# Fitting a minibinder to an HPr family protein

The starting design is a helical minibinder of 92 residues that rests its fourth and fifth helices against the target, a phosphotransferase system HPr family protein from Eubacteriales. All structures and binding outcomes here are computed estimates, and none has been measured.

Target sequence: MVTRKIVIRDPAGLHLRPAQKFCEIAMQYECGISFEVPGGSICANAKSVLSVLAAGIKGGTAIIVRCDGADEDEALEAFVSEFGEE

Starting design: PSLRAALRRIIRDFMNPEKRREMERMSPEQVKRVVRANGLLGYPADEVMRMAYGLMADELASRGIHSRRLTMAFARFVEAMGDAIRELKAQQ

Predicted complex (target, then binder):
Amino acid sequence: MVTRKIVIRDPAGLHLRPAQKFCEIAMQYECGISFEVPGGSICANAKSVLSVLAAGIKGGTAIIVRCDGADEDEALEAFVSEFGEE
Amino acid sequence: PSLRAALRRIIRDFMNPEKRREMERMSPEQVKRVVRANGLLGYPADEVMRMAYGLMADELASRGIHSRRLTMAFARFVEAMGDAIRELKAQQ
């Protein structure tokens, strides 16, 4: 299992288009992929666009992405590459 | 009626294929009528949208439904409702 904190750069947050992309990346990997908001009670499945949207992630928000499985390192790298930075 | 009850009614309609097709074709003005008729204007747009997404995710999970087309169609409708709420509040 690997984790990484990612700051959502889009000022509008994880709205429909970036939420789609988030989910599309997650769907490319076999490992379990979830995320949570620090200080929040939400732990959401990255492979469900409705779950990503329900989290209500605002721009500038940090999230913790968790990848757990055979391809966990590749999955985490993909998320960091697309959405990542501190 | 509560926000949750109103959204459950909207979700029930969206699960019906005939009503879903009608809802997918709604103009912004028709979506505003849905917002007004269901009392959604009394809530922040973000609250309405988050609850709608969560309730639909629960509904599909309880039925074991895994349809990307259905989930994306619903997400677009919820965004239209959010836009409608914001526009109606800006006109006040």

From the binder's helix 4, Arg50 hydrogen-bonds to the backbone of target Ala54 and lies against Gly56, while binder Tyr53 covers target Leu53 and Ala54. Binder Met56, Ala57 and Thr71 gather around target Leu50. Along helix 5, Met72 meets target Leu16, Gln20 and Val49, and binder Glu79 also reaches Leu16.

Every change is in the binder. Each variant is built on and compared with the current lead, the best design so far.

## p.Tyr53Ala

Does p.Tyr53Ala leave the target bound more firmly than the starting design does?

Prediction: No, less firmly. Alanine removes the ring that covers target Leu53 and Ala54, and the variant has no reliable modelled pose. In this setting, the ring seems to supply packing that nothing else replaces. The starting design remains the current lead.

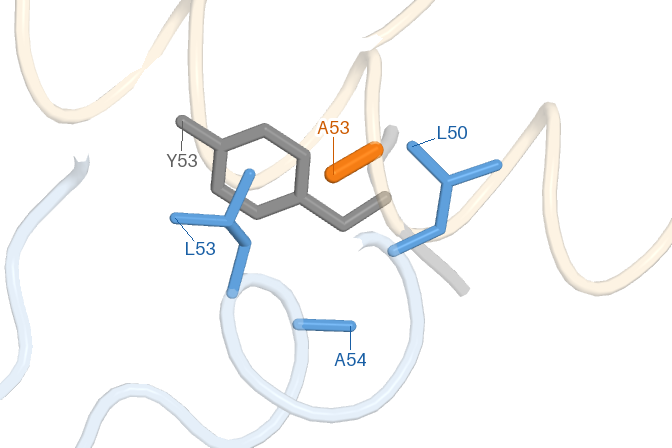
Binder p.Tyr53Ala beside target Leu50, Leu53 and Ala54, with the old side chain gray, the new one orange and target residues blue. In every panel, a dashed line is a polar contact in that particular model; the discussion ignores those that don't recur across predictions.

## p.Arg68Phe

Would ordering p.Arg68Phe give us a better binder than we have now?

Prediction: Yes, a better binder. Arg68, on helix 5, only grazes target Glu24, whereas phenylalanine settles against Cys23, Glu24 and Met27. An aromatic ring plausibly suits these sulfur-containing neighbours better than a flexible, charged chain does. This variant becomes the current lead, and Phe68 carries forward.

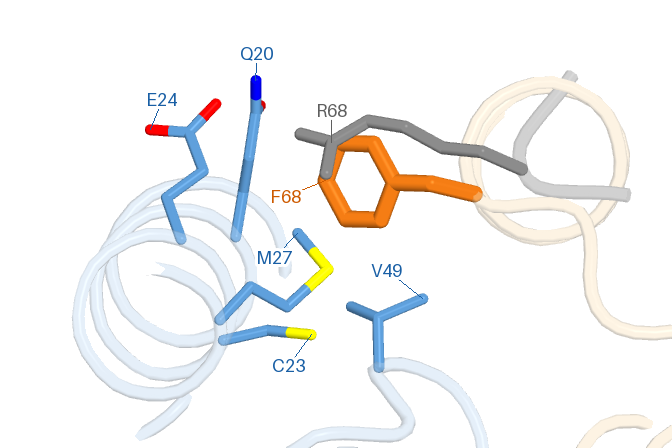
Binder p.Arg68Phe with target Gln20, Cys23, Glu24, Met27 and Val49.

## p.Tyr53Ala alongside Phe68

With Phe68 in place, would p.Tyr53Ala raise or lower binding?

Prediction: Lower it, most likely, and by a lot. The ring over target Leu53 and Ala54 is again gone, and the binder cannot be placed with confidence. The added packing on helix 5 apparently cannot make up for this loss on helix 4.

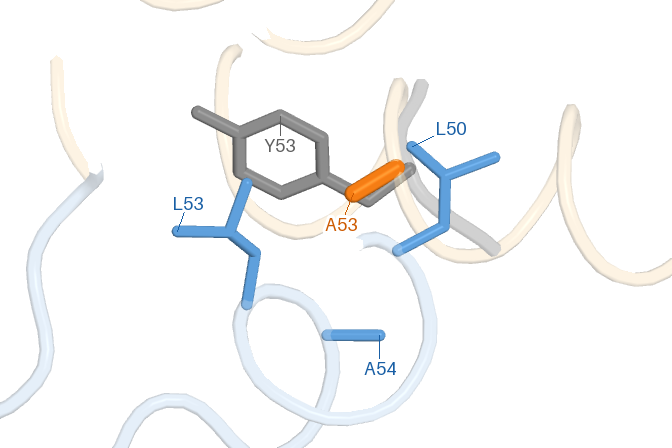
Binder p.Tyr53Ala with target Leu50, Leu53 and Ala54.

## p.Glu87Ala

Does the p.Glu87Ala variant bind less well than the current lead?

Prediction: No, just as well. Neither glutamate nor alanine at this helix 5 position keeps any contact with the target, which probably explains the tolerance. The change is not kept.

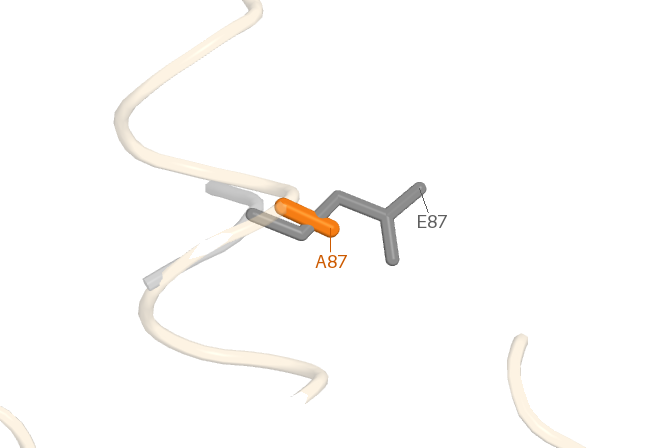
Binder p.Glu87Ala, with no target residue near enough to draw.

## p.Arg50Gln

Is the target held more firmly after p.Arg50Gln?

Prediction: No, about as firmly. In the current lead, Arg50 hydrogen-bonds to the backbone of target Ala54 and Ala55. Glutamine gives up those bonds but still rests on target Gly56, while binder Phe68 loses touch with target Glu24. These lost contacts therefore seem dispensable. The lead retains Arg50.

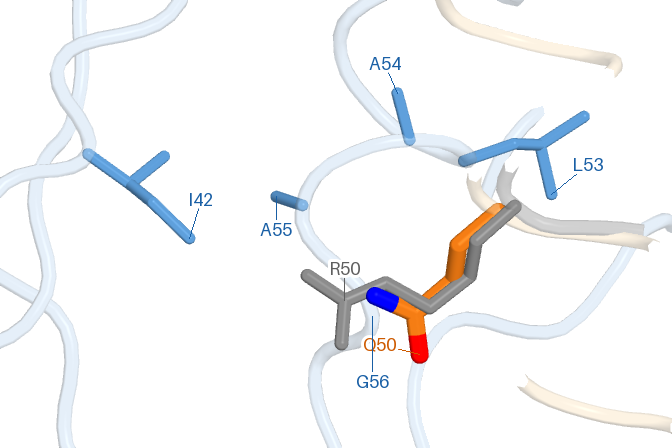
Binder p.Arg50Gln with target Ile42, Leu53, Ala54, Ala55 and Gly56.

## p.Arg50Glu/p.Arg76Leu/p.Glu79Ile

Would we get a better binder by ordering p.Arg50Glu/p.Arg76Leu/p.Glu79Ile?

Prediction: No, a worse binder. Glu50 stays against target Gly56 without arginine's backbone bonds. On helix 5, Leu76 only brushes target Leu16, where Arg76 packs, while Ile79 preserves the contact Glu79 makes there. Binder Phe68 also comes away from target Cys23, Glu24 and Met27. That loss may contribute, but no single change can be blamed.

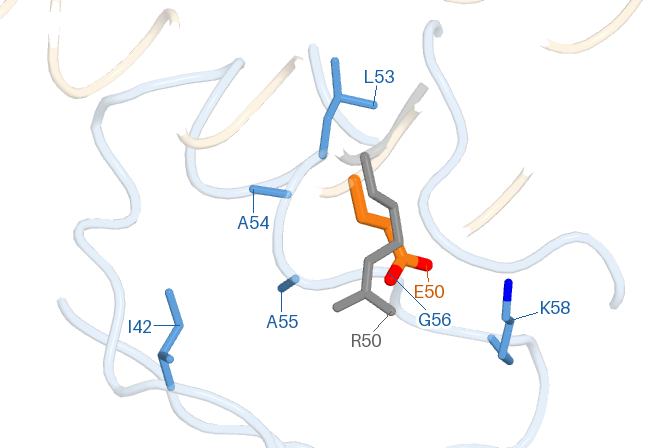
Binder p.Arg50Glu with target Ile42, Leu53, Ala54, Ala55, Gly56 and Lys58.

## p.Thr71Ile

Relative to the current lead, should p.Thr71Ile raise or lower binding?

Prediction: Most likely lower it, and sharply. Thr71 sits on helix 5 against target Leu50, and with isoleucine no dependable pose emerges. A greasier side chain looks natural beside a leucine, but this swap removes a hydroxyl and adds bulk. The site may prefer a polar group.

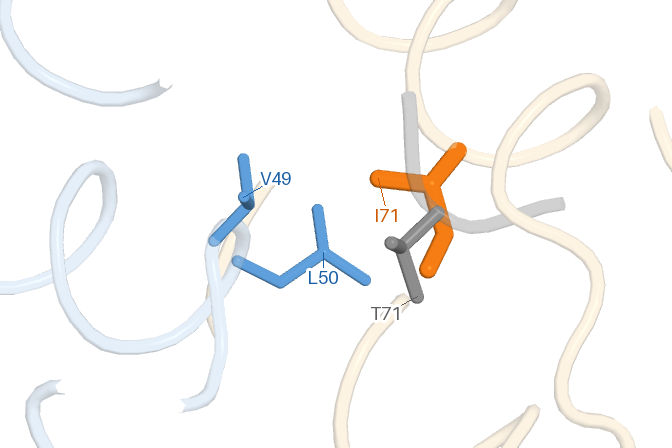
Binder p.Thr71Ile with target Val49 and Leu50.

## p.Tyr53Leu

Does p.Tyr53Leu make the design bind less well than the current lead?

Prediction: Yes, far less well. Leucine is hydrophobic, but its branched shape may not reproduce the flat ring's fit over target Leu53 and Ala54, on which this lead seems to rely. The pose is too uncertain to show new contacts.

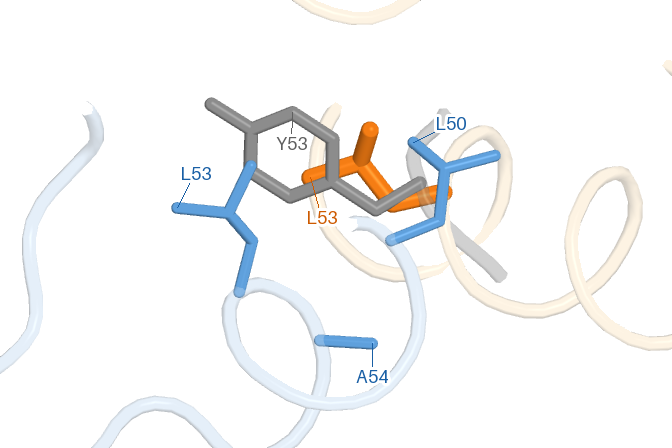
Binder p.Tyr53Leu with target Leu50, Leu53 and Ala54.

## p.Leu60Met/p.Arg76Lys/p.Glu79Asp

Might p.Leu60Met/p.Arg76Lys/p.Glu79Asp give a firmer hold on the target?

Prediction: No, a much weaker one. In the lead, Leu60 on helix 4 skims target Leu50, and binder Arg76 and Glu79 lean on target Leu16. Each change preserves chemical class, yet together they leave no convincing pose. Length and shape may matter, though the individual effects cannot be separated.

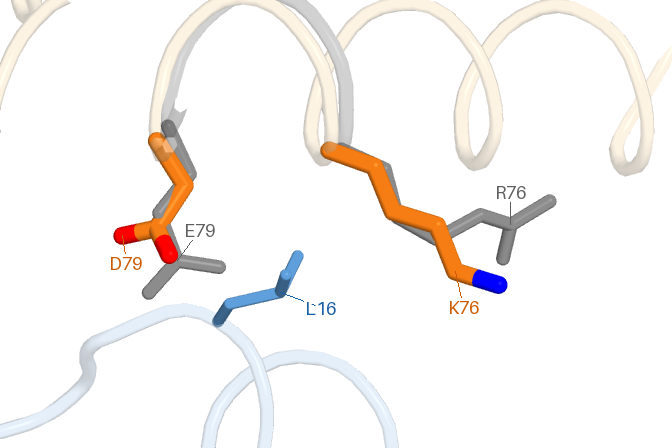
Binder p.Arg76Lys/p.Glu79Asp with target Leu16.

## p.Phe68Lys

Would p.Phe68Lys be a better binder to order than the current lead?

Prediction: No, a worse one. The ring's packing against target Cys23, Glu24 and Met27 shrinks to a glancing contact with Met27. As with the original arginine, a positive charge near Glu24 appears to be worth less than covering the patch.

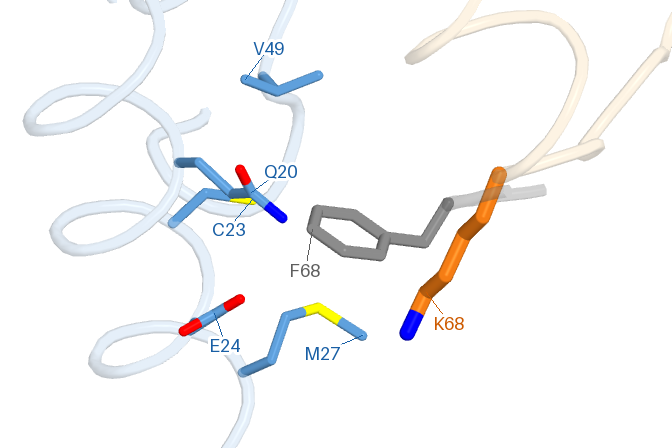
Binder p.Phe68Lys with target Gln20, Cys23, Glu24, Met27 and Val49.

## p.Asp46Glu

Should we expect p.Asp46Glu to raise or lower binding?

Prediction: Neither; binding likely stays about the same. Asp46, on helix 4, hardly reaches target Lys58, and the longer glutamate forms a salt bridge with it. The cost of shedding water and ordering flexible side chains may cancel the attraction. The lead keeps Asp46.

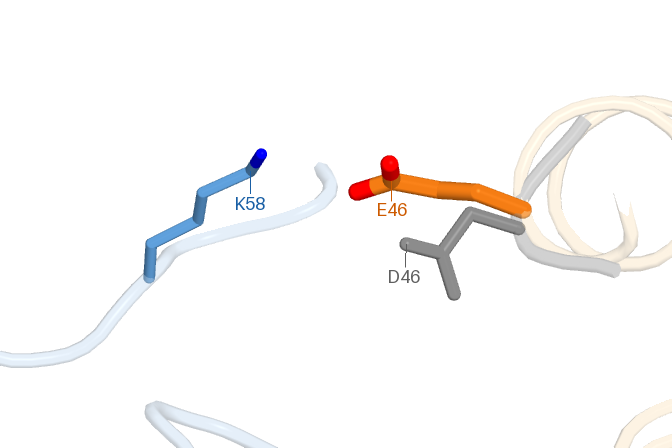
Binder p.Asp46Glu with target Lys58.

## p.Ala37Glu/p.Met49Gln/p.Ala61Glu

Does the p.Ala37Glu/p.Met49Gln/p.Ala61Glu variant bind less well than the current lead?

Prediction: Yes, less well. Position 37 lies on helix 3, and positions 49 and 61 on helix 4. None has a lasting target contact before or after, so the contacts do not explain this result.

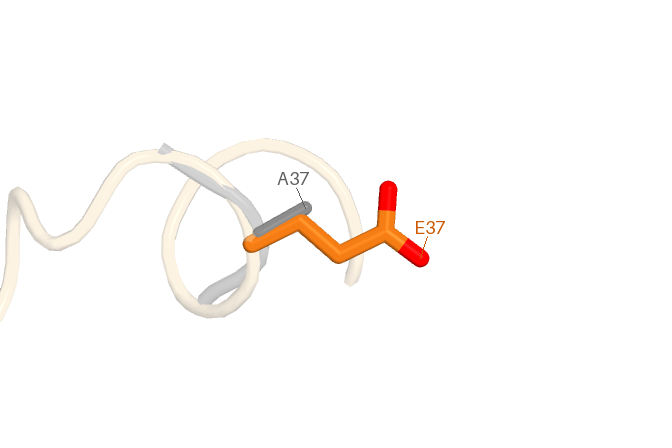
Binder p.Ala37Glu, with no target residue near enough to draw.

## p.Thr71Leu

Does p.Thr71Leu leave the target more firmly bound?

Prediction: No, far less firmly. Threonine's contact with target Leu50 gives way to an uncertain pose. Leucine branches differently from isoleucine and fares similarly, suggesting that a larger, purely nonpolar side chain is a poor fit here.

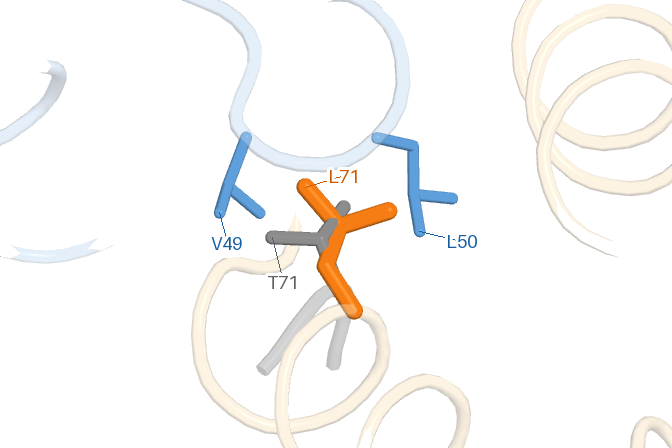
Binder p.Thr71Leu with target Val49 and Leu50.

## p.Phe68Leu

If we order p.Phe68Leu, do we get a better binder?

Prediction: No, a worse binder. Leucine gives up the packing on target Cys23, Glu24 and Met27 and merely brushes Val49. Hydrophobicity alone seems insufficient, and the ring's reach and broad face probably matter. Phe68 stays.

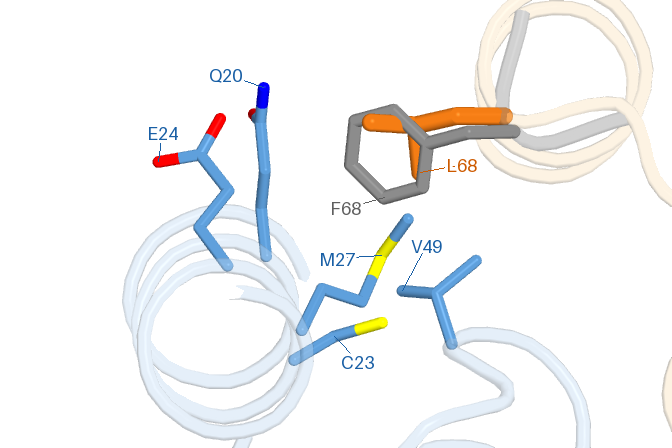
Binder p.Phe68Leu with target Gln20, Cys23, Glu24, Met27 and Val49.

## p.Asp46Trp/p.Met56Ile/p.Met72Thr

Which way would p.Asp46Trp/p.Met56Ile/p.Met72Thr move binding?

Prediction: Down, most likely, and a long way. Tryptophan adds bulk near target Lys58, while stiffer, branched residues replace Met56 on target Leu50 and Met72 on target Leu16, Gln20 and Val49. No trustworthy pose results. Losing the methionines' adaptable packing is a plausible cause, but none of these changes is tried alone.

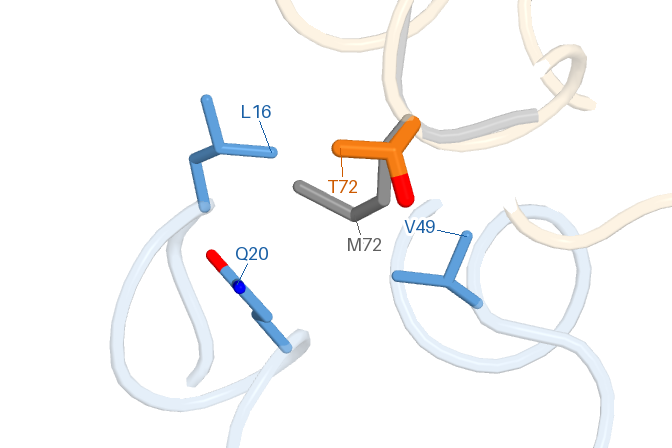
Binder p.Met72Thr, laid onto the earlier design's pose, with target Leu16, Gln20 and Val49.

## p.Tyr53Thr/p.Phe68Trp/p.Ala75Met

Does p.Tyr53Thr/p.Phe68Trp/p.Ala75Met bind less well than the current lead?

Prediction: Yes, much less well. The variant removes the ring over target Leu53 and Ala54, enlarges the one on Cys23, Glu24 and Met27, and lengthens a small helix 5 residue near target Leu16, Leu50 and Leu53. Its placement is unresolved, and the combination cannot tell us whether tryptophan alone would be tolerated.

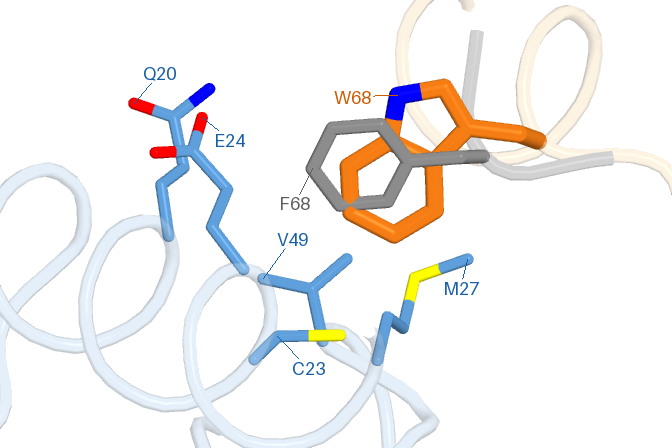
Binder p.Phe68Trp with target Gln20, Cys23, Glu24, Met27 and Val49.

## p.Ala75Leu

Could p.Ala75Leu hold the target more firmly than the current lead does?

Prediction: No, far less firmly. Ala75 lightly touches target Leu16, Leu50 and Leu53, which might suggest a pocket to fill. With leucine, however, no credible pose is found. The space is probably too tight, with alanine letting the helix lie close.

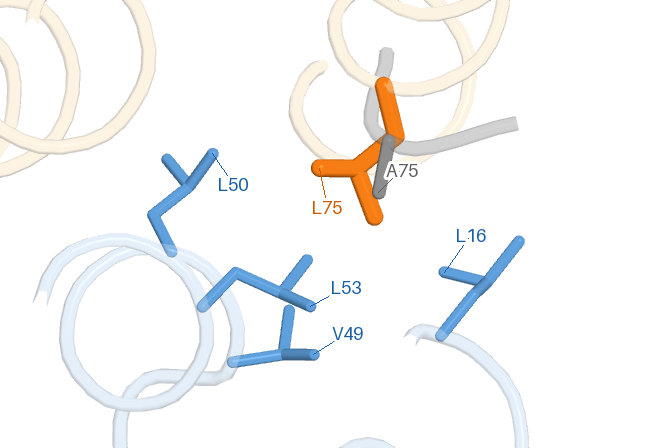
Binder p.Ala75Leu with target Leu16, Val49, Leu50 and Leu53.

## p.Pro1Gln/p.Tyr53Ala/p.Thr71Glu

Would ordering p.Pro1Gln/p.Tyr53Ala/p.Thr71Glu give us a better binder than we have now?

Prediction: Yes, a far better binder. Glu71 keeps threonine's contact with target Leu50, lies against and hydrogen-bonds to Ser48, and bonds to the backbone of Val49 and Leu50. Backbone NH groups at the start of a helix lack partners within it, so the carboxylate plausibly caps this target helix.

Binder Ala53 now touches target Leu50 as well as Leu53 and Ala54, and binder Phe74 also gains Leu50. Meanwhile, binder Arg50 loses its bond to target Ala54, and Phe68 its contact with target Glu24. Position 1, in a loop, has no steady contact as proline or glutamine.

Since p.Tyr53Ala alone lowers predicted binding, context matters. Perhaps Glu71 anchors a fit that no longer needs the ring, though no variant isolates its contribution. All three changes carry forward.

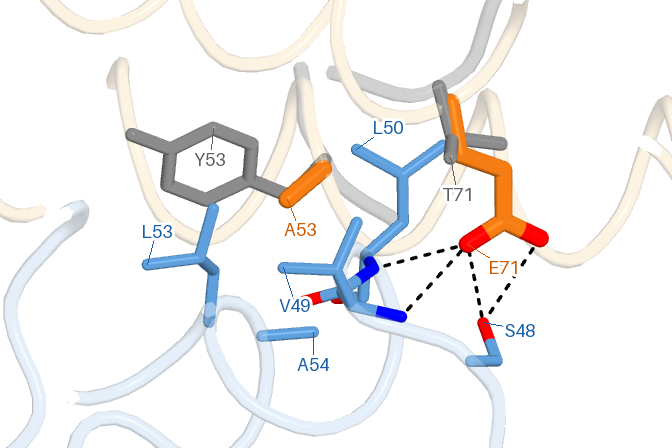
Binder p.Tyr53Ala/p.Thr71Glu with target Ser48, Val49, Leu50, Leu53 and Ala54.

## What this target wants from a binder

The best design overall carries p.Pro1Gln/p.Tyr53Ala/p.Arg68Phe/p.Thr71Glu. It has a confidently modelled interface and is predicted to bind far better than the start.

Final design: QSLRAALRRIIRDFMNPEKRREMERMSPEQVKRVVRANGLLGYPADEVMRMAAGLMADELASRGIHSFRLEMAFARFVEAMGDAIRELKAQQ

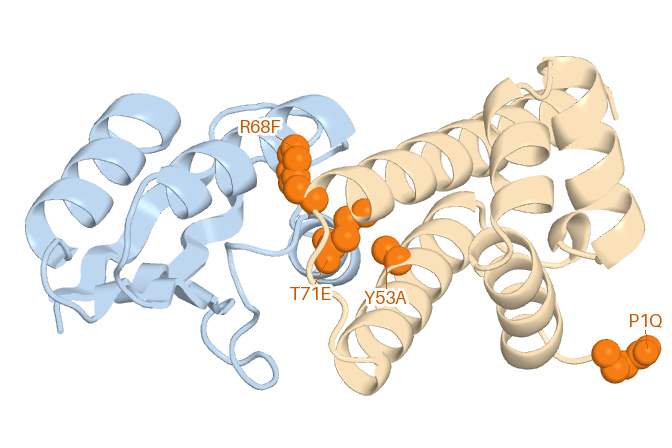
The final complex, with the target pale blue, the binder pale orange and side chains that differ from the start as orange spheres.

The predictions favor close packing around target Leu50, supplied by binder Ala53, Met56, Ala57 and Phe74, together with a glutamate at binder position 71 that bonds to target Ser48 and the adjoining backbone. They favor phenylalanine at 68, over arginine, lysine or leucine, to cover target Cys23 and Met27. Binder Met72 and Glu79 provide the contacts at target Leu16, with Met72 also spanning Gln20 and Val49.

The backbone bonds from binder Arg50 and a salt bridge from position 46 add little predicted binding. With Tyr53 present, the predictions discourage isoleucine or leucine at 71 and leucine in place of the small Ala75. They also discourage trading Tyr53 for alanine or leucine on its own: alanine there is favored only in the combination that includes Glu71.